# Two Helices Against a Helical Surface: Side-Chain Changes in a Minibinder for a Vibrio DUF4136 Protein

The target is a DUF4136 domain-containing protein from the bacterium Vibrio, and the chain used here may be only one domain of it. Structures and binding effects alike were computed, not measured: each mutant was judged on a modelled complex and on how favorable its interface appeared.

Target sequence: MTWTRKVITFLLLNTMFSPSLFACAFHDLATDNLTEELSYTVSYYIKVGRTQGKIEEPSNDSMAMYLFLNSLNKMPQESTVFDFRQPIDGHMSTINMTSKSTLLEYNPERKVPMLITEMDILWGLAQGRFTWQWVKSEGLATINGTADQRSILDKIFSEMYI

The site is mostly helical. A long stretch from T15 to Q52 offers nonpolar and aromatic side chains, among them F22, A23, F26, L34, L38, Y40, Y44 and V48, with the acid E37 and the histidine H27 set among them. A second region supplies E138 and R150, along with the loop residues G145 and T146. The surface is therefore greasy along much of its length, with charged and polar groups in between.

The binder is an 83-residue minibinder that meets this surface with two helices, called helix 1 and helix 2 below. Each mutant was built on the best design found up to that point, called the parent sequence.

Starting binder sequence: PSPAEKERERERIIADFRRRARAILERRQRLSDEFERVEAAPPDDPVEQVARLAAILAEMLALSRQYRELLAENARLLEEVDQ

Computed backbone of the complex, before any changes:
Amino acid sequence: MTWTRKVITFLLLNTMFSPSLFACAFHDLATDNLTEELSYTVSYYIKVGRTQGKIEEPSNDSMAMYLFLNSLNKMPQESTVFDFRQPIDGHMSTINMTSKSTLLEYNPERKVPMLITEMDILWGLAQGRFTWQWVKSEGLATINGTADQRSILDKIFSEMYI
Amino acid sequence: PSPAEKERERERIIADFRRRARAILERRQRLSDEFERVEAAPPDDPVEQVARLAAILAEMLALSRQYRELLAENARLLEEVDQ
Repeated sequence: MTWTRKVITFLLLNTMFSPSLFACAFHDLATDNLTEELSYTVSYYIKVGRTQGKIEEPSNDSMAMYLFLNSLNKMPQESTVFDFRQPIDGHMSTINMTSKSTLLEYNPERKVPMLITEMDILWGLAQGRFTWQWVKSEGLATINGTADQRSILDKIFSEMYI
Repeated sequence: PSPAEKERERERIIADFRRRARAILERRQRLSDEFERVEAAPPDDPVEQVARLAAILAEMLALSRQYRELLAENARLLEEVDQ
């Protein structure tokens, strides 16, 4: 067996030992691209809705956030952690949903699902101007994550915003 | 063209983008979900596993290119309406 054949055999064996690590790295890259594309699409539709006068902005984002957290506190979930991205305002945060929900510093290593929307959409949901189903169908909010993660959050928001 | 005609054309361009972007992003999501399913329950043959994951990733990247092209087309169409 020549030196070249030994090197090729060694490389092939090493590739076969770590195929999931290479696939995992590529999947993370593709998932990051999807997050950005979803964020751009949500921001596009929100900007259109704002221009058309369909979306009322709150004058106080702190009040809108307070109402959102307060609504989460009433949900029967034991504990759920998710990221919240505001692609127009450029904010990233993490919400620890409990009976006393809190904000955490954003940390992508948590690998939690992400809600993508803006405070004026959450404000309209809290005021009963929108349903969660309508907001999703209009592209004004979306959830990114695994299928199970998306299903859990979608159920929460559907029950929270009838 | 009149202001009313420009507004109707803008609405048509936005509606078309909504339909096409939704189709692309829904397919992107289904492929991402399939990728996760293969990772969680891989075939016994590691060569088959790599081939399936690579094929899914290639399709996801092709759809990402299609999405970027759709964004560029939408921007051009909206600019043309405003002129």

## 1. E36K

The change E36K replaced an acid with a base near the end of binder helix 1. Predicted affinity fell sharply, and the parent sequence stayed as it was. In the parent, binder E36 lay against target T146. The model gave K36 no reliable placement, so its contacts cannot explain the drop. The reversal of charge, from negative to positive, is a possible reason.

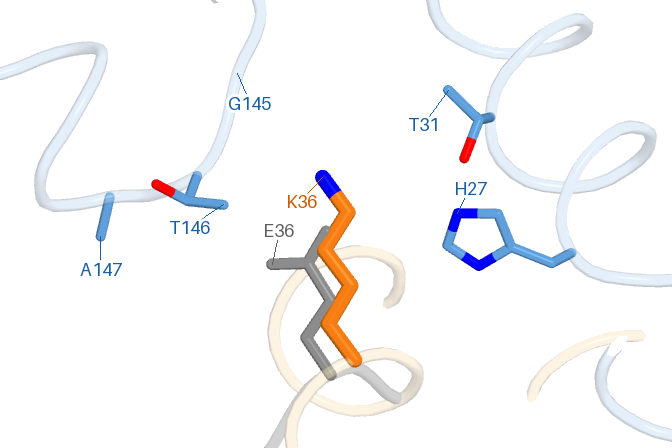
Close-up of E36K, with the old side chain in gray, the new one in orange, and target residues H27, T31, G145, T146 and A147 in blue. The close-ups each come from a single predicted structure, whose polar contacts are dashed; some don't hold up in repeat predictions, and the text doesn't count them.

## 2. L53V

In the middle of binder helix 2, L53V shortened a nonpolar side chain. Predicted affinity was lower than the parent's, so leucine was kept. L53 had rested on target A23, whereas V53 touched F26 instead. Both residues are nonpolar, so the character of the contact hardly changed. The smaller valine probably filled less of the space between the helices and the target.

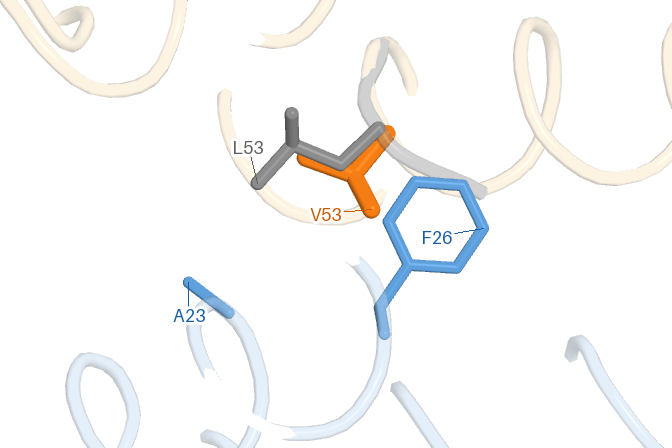
Close-up of L53V, with target residues A23 and F26.

## 3. R28L and L53Y

This mutant joined R28L on helix 1 to L53Y on helix 2. Its predicted affinity was lower, and the parent sequence was retained. Binder R28 had formed a salt bridge with target E37, hydrogen-bonded to the backbone of A30 and touched L34; L28 kept only a contact with E37. Y53, by contrast, reached F22 and F26 as well as A23. Elsewhere, binder R68 gained a salt bridge with E37, while Y67 lost its hydrogen bond to the backbone of that residue. With losses at one position and gains at the other, the contacts do not show which change did the harm.

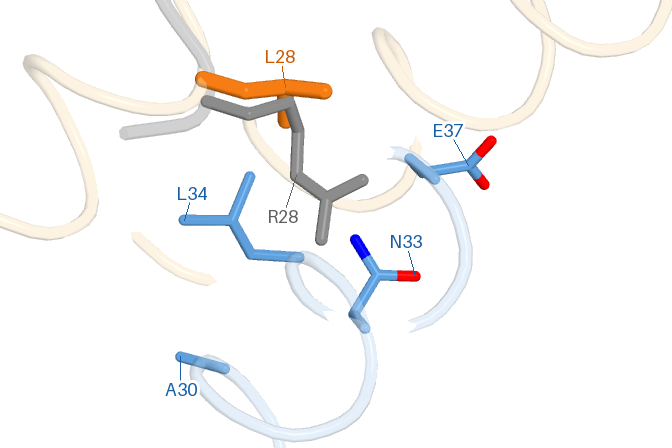
Close-up of R28L, with target residues A30, N33, L34 and E37.

## 4. Q29K and D33H

Two changes one helical turn apart on helix 1, Q29K and D33H, were made together. Predicted affinity dropped by a large margin, leaving the parent sequence in place. In the parent, both positions faced target R150: Q29 lay against it, and D33 formed a salt bridge with it. Neither new side chain was placed reliably. Removing an acid and adding a base beside a positively charged arginine is a likely reason, though the pair does not show how much each change contributed.

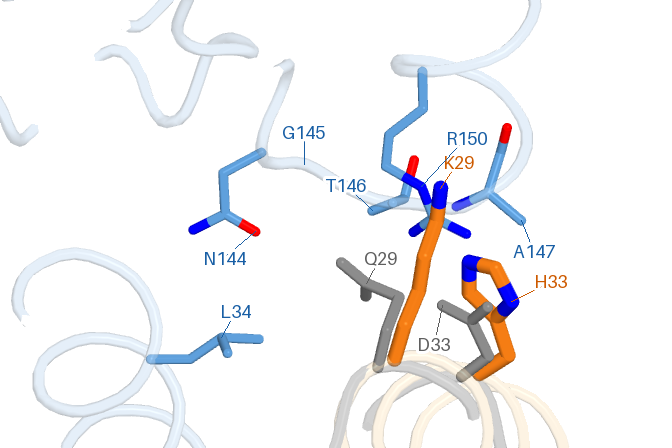
Close-up of Q29K and D33H, laid onto the earlier design's pose, with target residues L34, N144, G145, T146, A147 and R150.

## 5. P46V and L57F

Both changes fell on helix 2: P46V near its start and L57F farther along. Predicted affinity was again lower, and neither change was carried forward. The contacts alone would have suggested otherwise. P46 had only grazed target P19, while V46 settled against it. L57 had touched F26, and F57 reached L29 and A30 too. More contact did not bring a better prediction, and nothing in the modelled interface explains why.

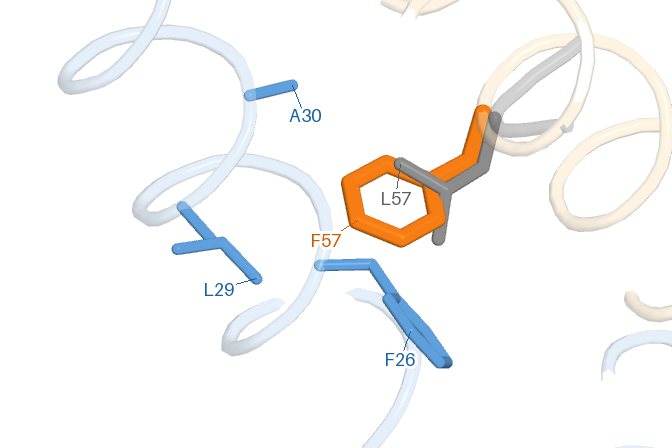
Close-up of L57F, with target residues F26, L29 and A30.

## 6. E36D

E36D returned to the helix 1 position facing H27 and T146, this time swapping one acid for a shorter one. Predicted affinity rose, and the mutant became the new parent sequence. E36 had rested against target T146; D36 instead formed a hydrogen bond with target H27. The change kept the negative charge and gained a polar partner, which probably accounts for the improvement.

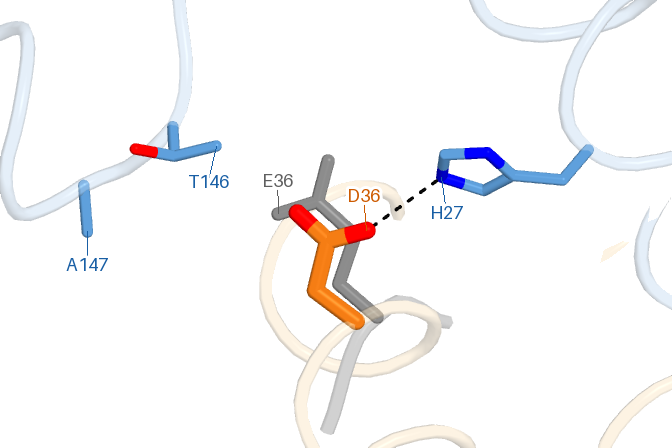
Close-up of E36D, with target residues H27, T146 and A147.

## 7. R28M and F35S

Here R28M and F35S, both on helix 1, were combined. The pair gave a higher predicted affinity, and both changes passed into the parent sequence. M28 gave up the arginine's salt bridge with target E37 and its hydrogen bond to the backbone of A30, but still touched L34 and E37. F35 had lain against A23 and H27, while S35 only skimmed H27. Other binder residues shifted as well: R18 gained a salt bridge with E138, and L25 a contact with E37, while Y67 lost its hydrogen bond to the backbone of E37 and L71 its contact with Y40. Methionine's nonpolar character suits L34, but the benefit belongs to the pair and cannot be assigned to either change.

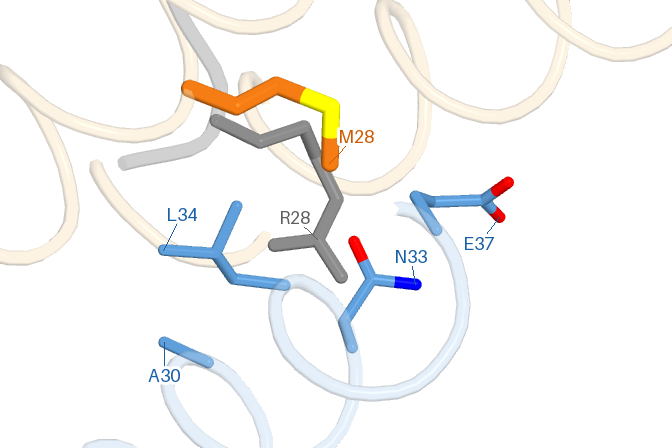
Close-up of R28M, with target residues A30, N33, L34 and E37.

## 8. I14V

Near the start of helix 1, I14V trimmed one nonpolar side chain to a slightly smaller one. Predicted affinity stayed about level, so the parent sequence was unchanged. Isoleucine and valine both lay against target V48, and binder R18 gained a hydrogen bond to the backbone of S137. The two side chains are alike in shape and polarity, which probably explains the small effect.

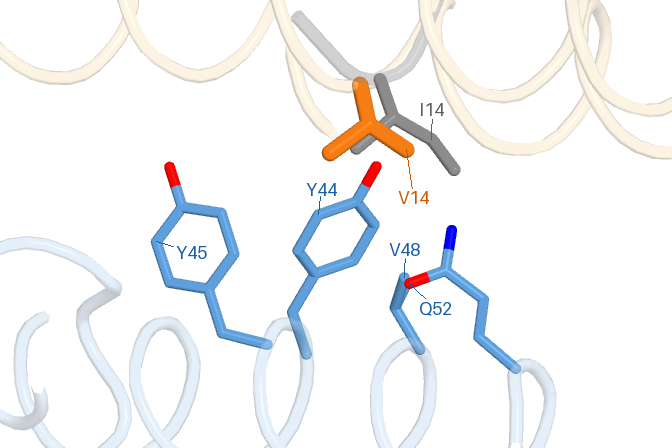
Close-up of I14V, with target residues Y44, Y45, V48 and Q52.

## 9. Q29K

This mutant carried Q29K alone, placing a lysine on helix 1 where glutamine had touched target R150. Predicted affinity came out lower, and glutamine stayed. K29 left R150 and lay against L34 instead. Lysine and arginine are both positively charged, so repulsion is a plausible reason. As a single change, it also shows that lysine here was unfavorable without any change at D33.

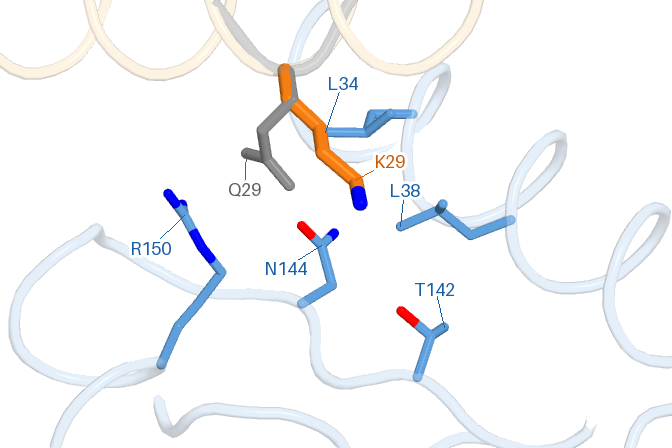
Close-up of Q29K, with target residues L34, L38, T142, N144 and R150.

## 10. D36Q

D36Q exchanged the acid on helix 1 for a neutral, longer side chain. The result was a steep fall in predicted affinity, and D36 was retained. Q36 touched both H27 and T146 on the target but lacked the hydrogen bond D36 had made to H27. Binder S35 picked up a hydrogen bond to H27, and M60 moved from L34 to N33. Since contact with the target was not lost, the missing negative charge is the likelier reason, in keeping with the poor result for lysine at this position.

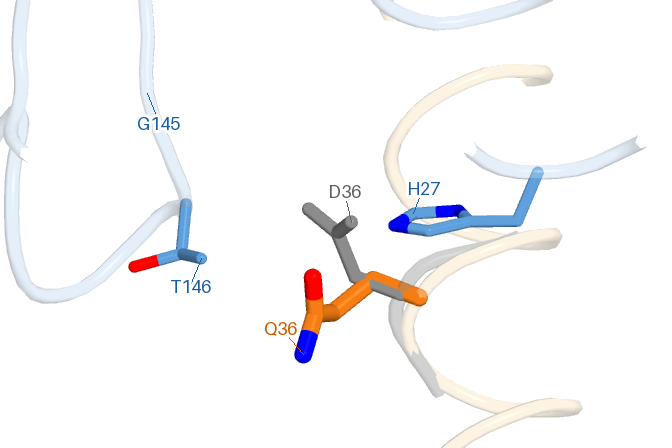
Close-up of D36Q, with target residues H27, G145 and T146.

## 11. Q29E and M60Q

Q29E on helix 1 was paired with M60Q on helix 2. Predicted affinity declined, and the parent sequence stood. E29 kept its contact with target R150 and added a salt bridge. Q60, however, exchanged the methionine's contacts with A30 and L34 for a hydrogen bond to N33. Binder R18 also lost its contact with E138 and its hydrogen bond to that residue's backbone. Putting a polar side chain against a nonpolar patch may have cost more than the new salt bridge returned, but the two changes were not tested apart.

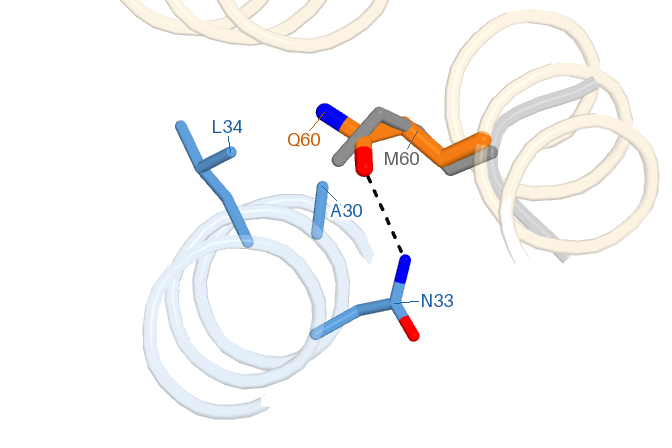
Close-up of M60Q, with target residues A30, N33 and L34.

## 12. Q49S

Close to the start of helix 2, Q49S shortened a polar side chain. Predicted affinity was essentially unchanged, and glutamine was kept. Q49 had rested on target A23, which S49 scarcely reached, while neighboring L53 gained a contact with H27. The glutamine's contact with a small alanine probably contributed little.

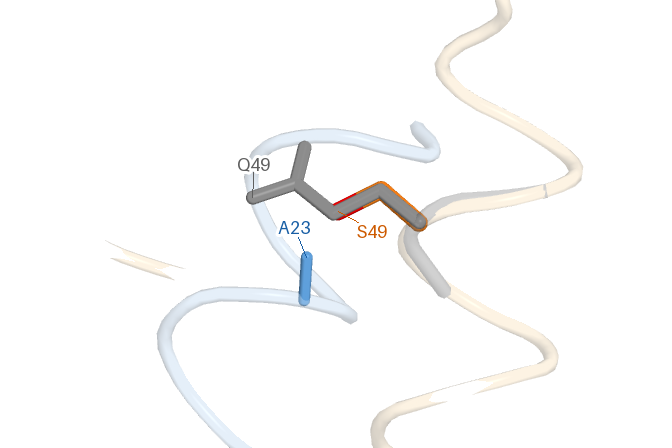
Close-up of Q49S, with target residue A23.

## 13. S35F and E59K

S35F restored the original phenylalanine on helix 1, and E59K reversed a charge on helix 2. Predicted affinity was far lower, so neither was adopted. F35 lay against target F26, H27 and A30, where S35 had only skimmed H27. Yet D36 lost its hydrogen bond to H27, and both Q49 and V50 lost contact with A23. Position 59 had no lasting target contact before or after. The bulky phenylalanine may have disturbed its neighbors, but a contribution from E59K cannot be excluded.

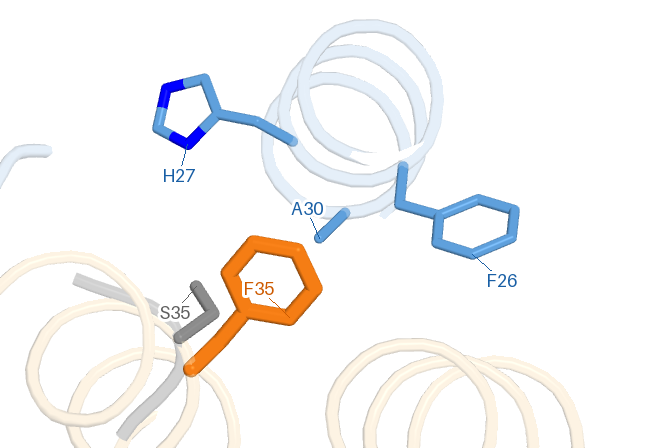
Close-up of S35F, with target residues F26, H27 and A30.

## 14. N74D

Toward the end of helix 2, N74D put a negative charge in place of a neutral amide. Predicted affinity was about the same, and asparagine remained. Both side chains touched target Y44 and hydrogen-bonded to it, while binder M60 shifted from L34 to N33. Since both are polar and similar in size, they probably served this tyrosine equally well.

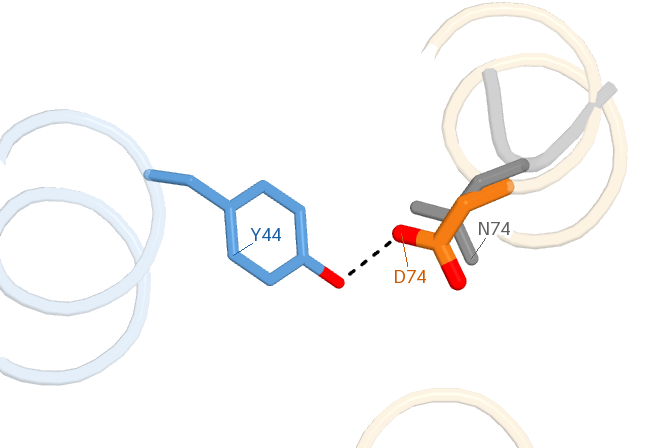
Close-up of N74D, with target residue Y44.

## 15. L25R

L25R set a long, charged side chain in the middle of helix 1. This lowered predicted affinity, and the leucine was kept. L25 had touched target E37 and T41, whereas R25 lay against L38 and formed no salt bridge with nearby E37. Elsewhere, M60 moved from L34 to N33, and Y67 gained a contact with T41. A charge set against nonpolar L38, with no partner to balance it, is a probable reason.

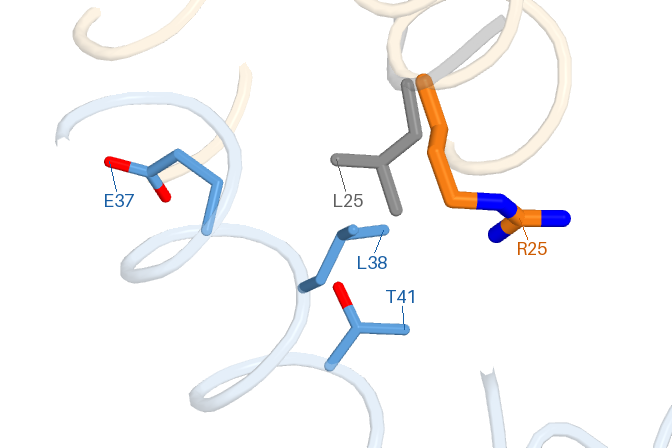
Close-up of L25R, with target residues E37, L38 and T41.

## 16. A21R and S32H

Two small helix 1 residues were enlarged together, through A21R and S32H. Predicted affinity barely moved, and the parent sequence was not replaced. R21 touched target T41 and Y45 and hydrogen-bonded to Y45; H32 touched A30, T31 and L34 and hydrogen-bonded to T31. Against these gains, F17 lost its contact with Y45, M60 with L34 and Y67 with E37. The new contacts may simply have been offset by those lost.

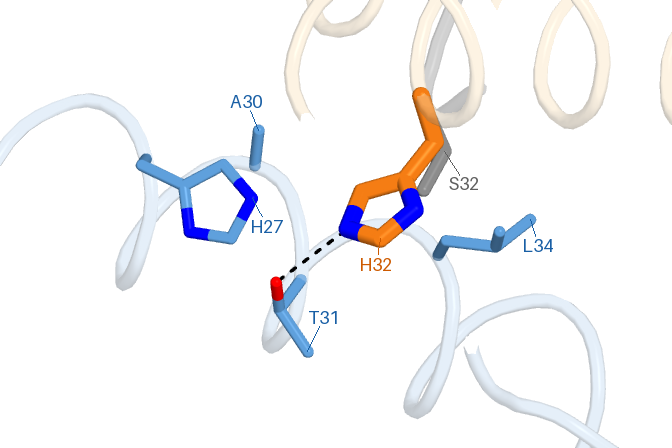
Close-up of S32H, with target residues H27, A30, T31 and L34.

## 17. Y67H

On helix 2, Y67H replaced one aromatic, polar side chain with a smaller one. Predicted affinity was higher, and the mutant became the parent sequence. Y67 had touched target E37 and hydrogen-bonded to T41. H67 kept both interactions and added a hydrogen bond to E37. Binder R68 also gained a contact with E37, L71 one with Y40, and R18 a hydrogen bond to the backbone of S137. The added polar interaction with an acid is the likely reason.

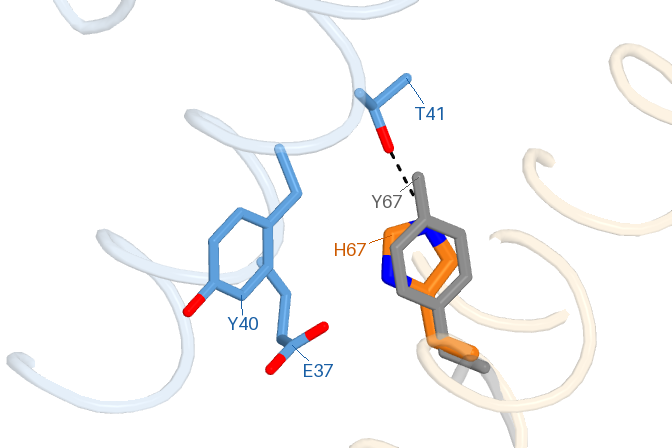
Close-up of Y67H, with target residues E37, Y40 and T41.

## The final design

This last mutant was the best overall. It differed from the starting design by R28M, F35S, E36D and Y67H, and its predicted affinity was far higher.

Final binder sequence: PSPAEKERERERIIADFRRRARAILERMQRLSDESDRVEAAPPDDPVEQVARLAAILAEMLALSRQHRELLAENARLLEEVDQ

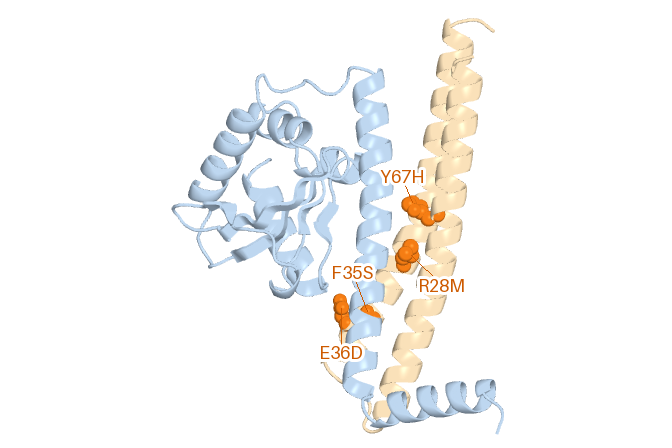
The whole final complex, with the target in pale blue, the binder in pale orange, and the side chains that differ from the start shown as orange spheres.

## What this target wants from a binder

The predictions favor a nonpolar core with selected polar contacts around it. On helix 1, leucine at position 25 suits the surface around L38 and T41, and arginine there was unfavorable. Position 14 needs a nonpolar side chain against V48, but isoleucine and valine did equally well. On helix 2, leucine is favored at 53: valine was worse alone, and tyrosine was worse in a pair. L57 and M60 also face nonpolar target residues, though the evidence against changing them comes only from paired changes.

Charge matters most clearly at position 36, beside H27. Aspartate was better than glutamate, while lysine and glutamine were much worse than the acids they replaced. Near R150, lysine at 29 should be avoided. Keeping the acid at 33 is sensible, although it was changed only together with 29. Glutamate at 29 remains unresolved, because it was tried only alongside M60Q.

Around E37, histidine at 67 is favored over tyrosine. Methionine at 28 worked together with serine at 35, so their separate value is unknown. Phenylalanine at 35 looks risky, but its return was tested only with E59K. Positions 49 and 74 tolerated the polar replacements tried.

The broader lesson is that extra contacts are not enough. Several mutants touched more of the target without any predicted gain. The predictions favor matching charge and polarity to each neighbor, while preserving the nonpolar contacts that already fit.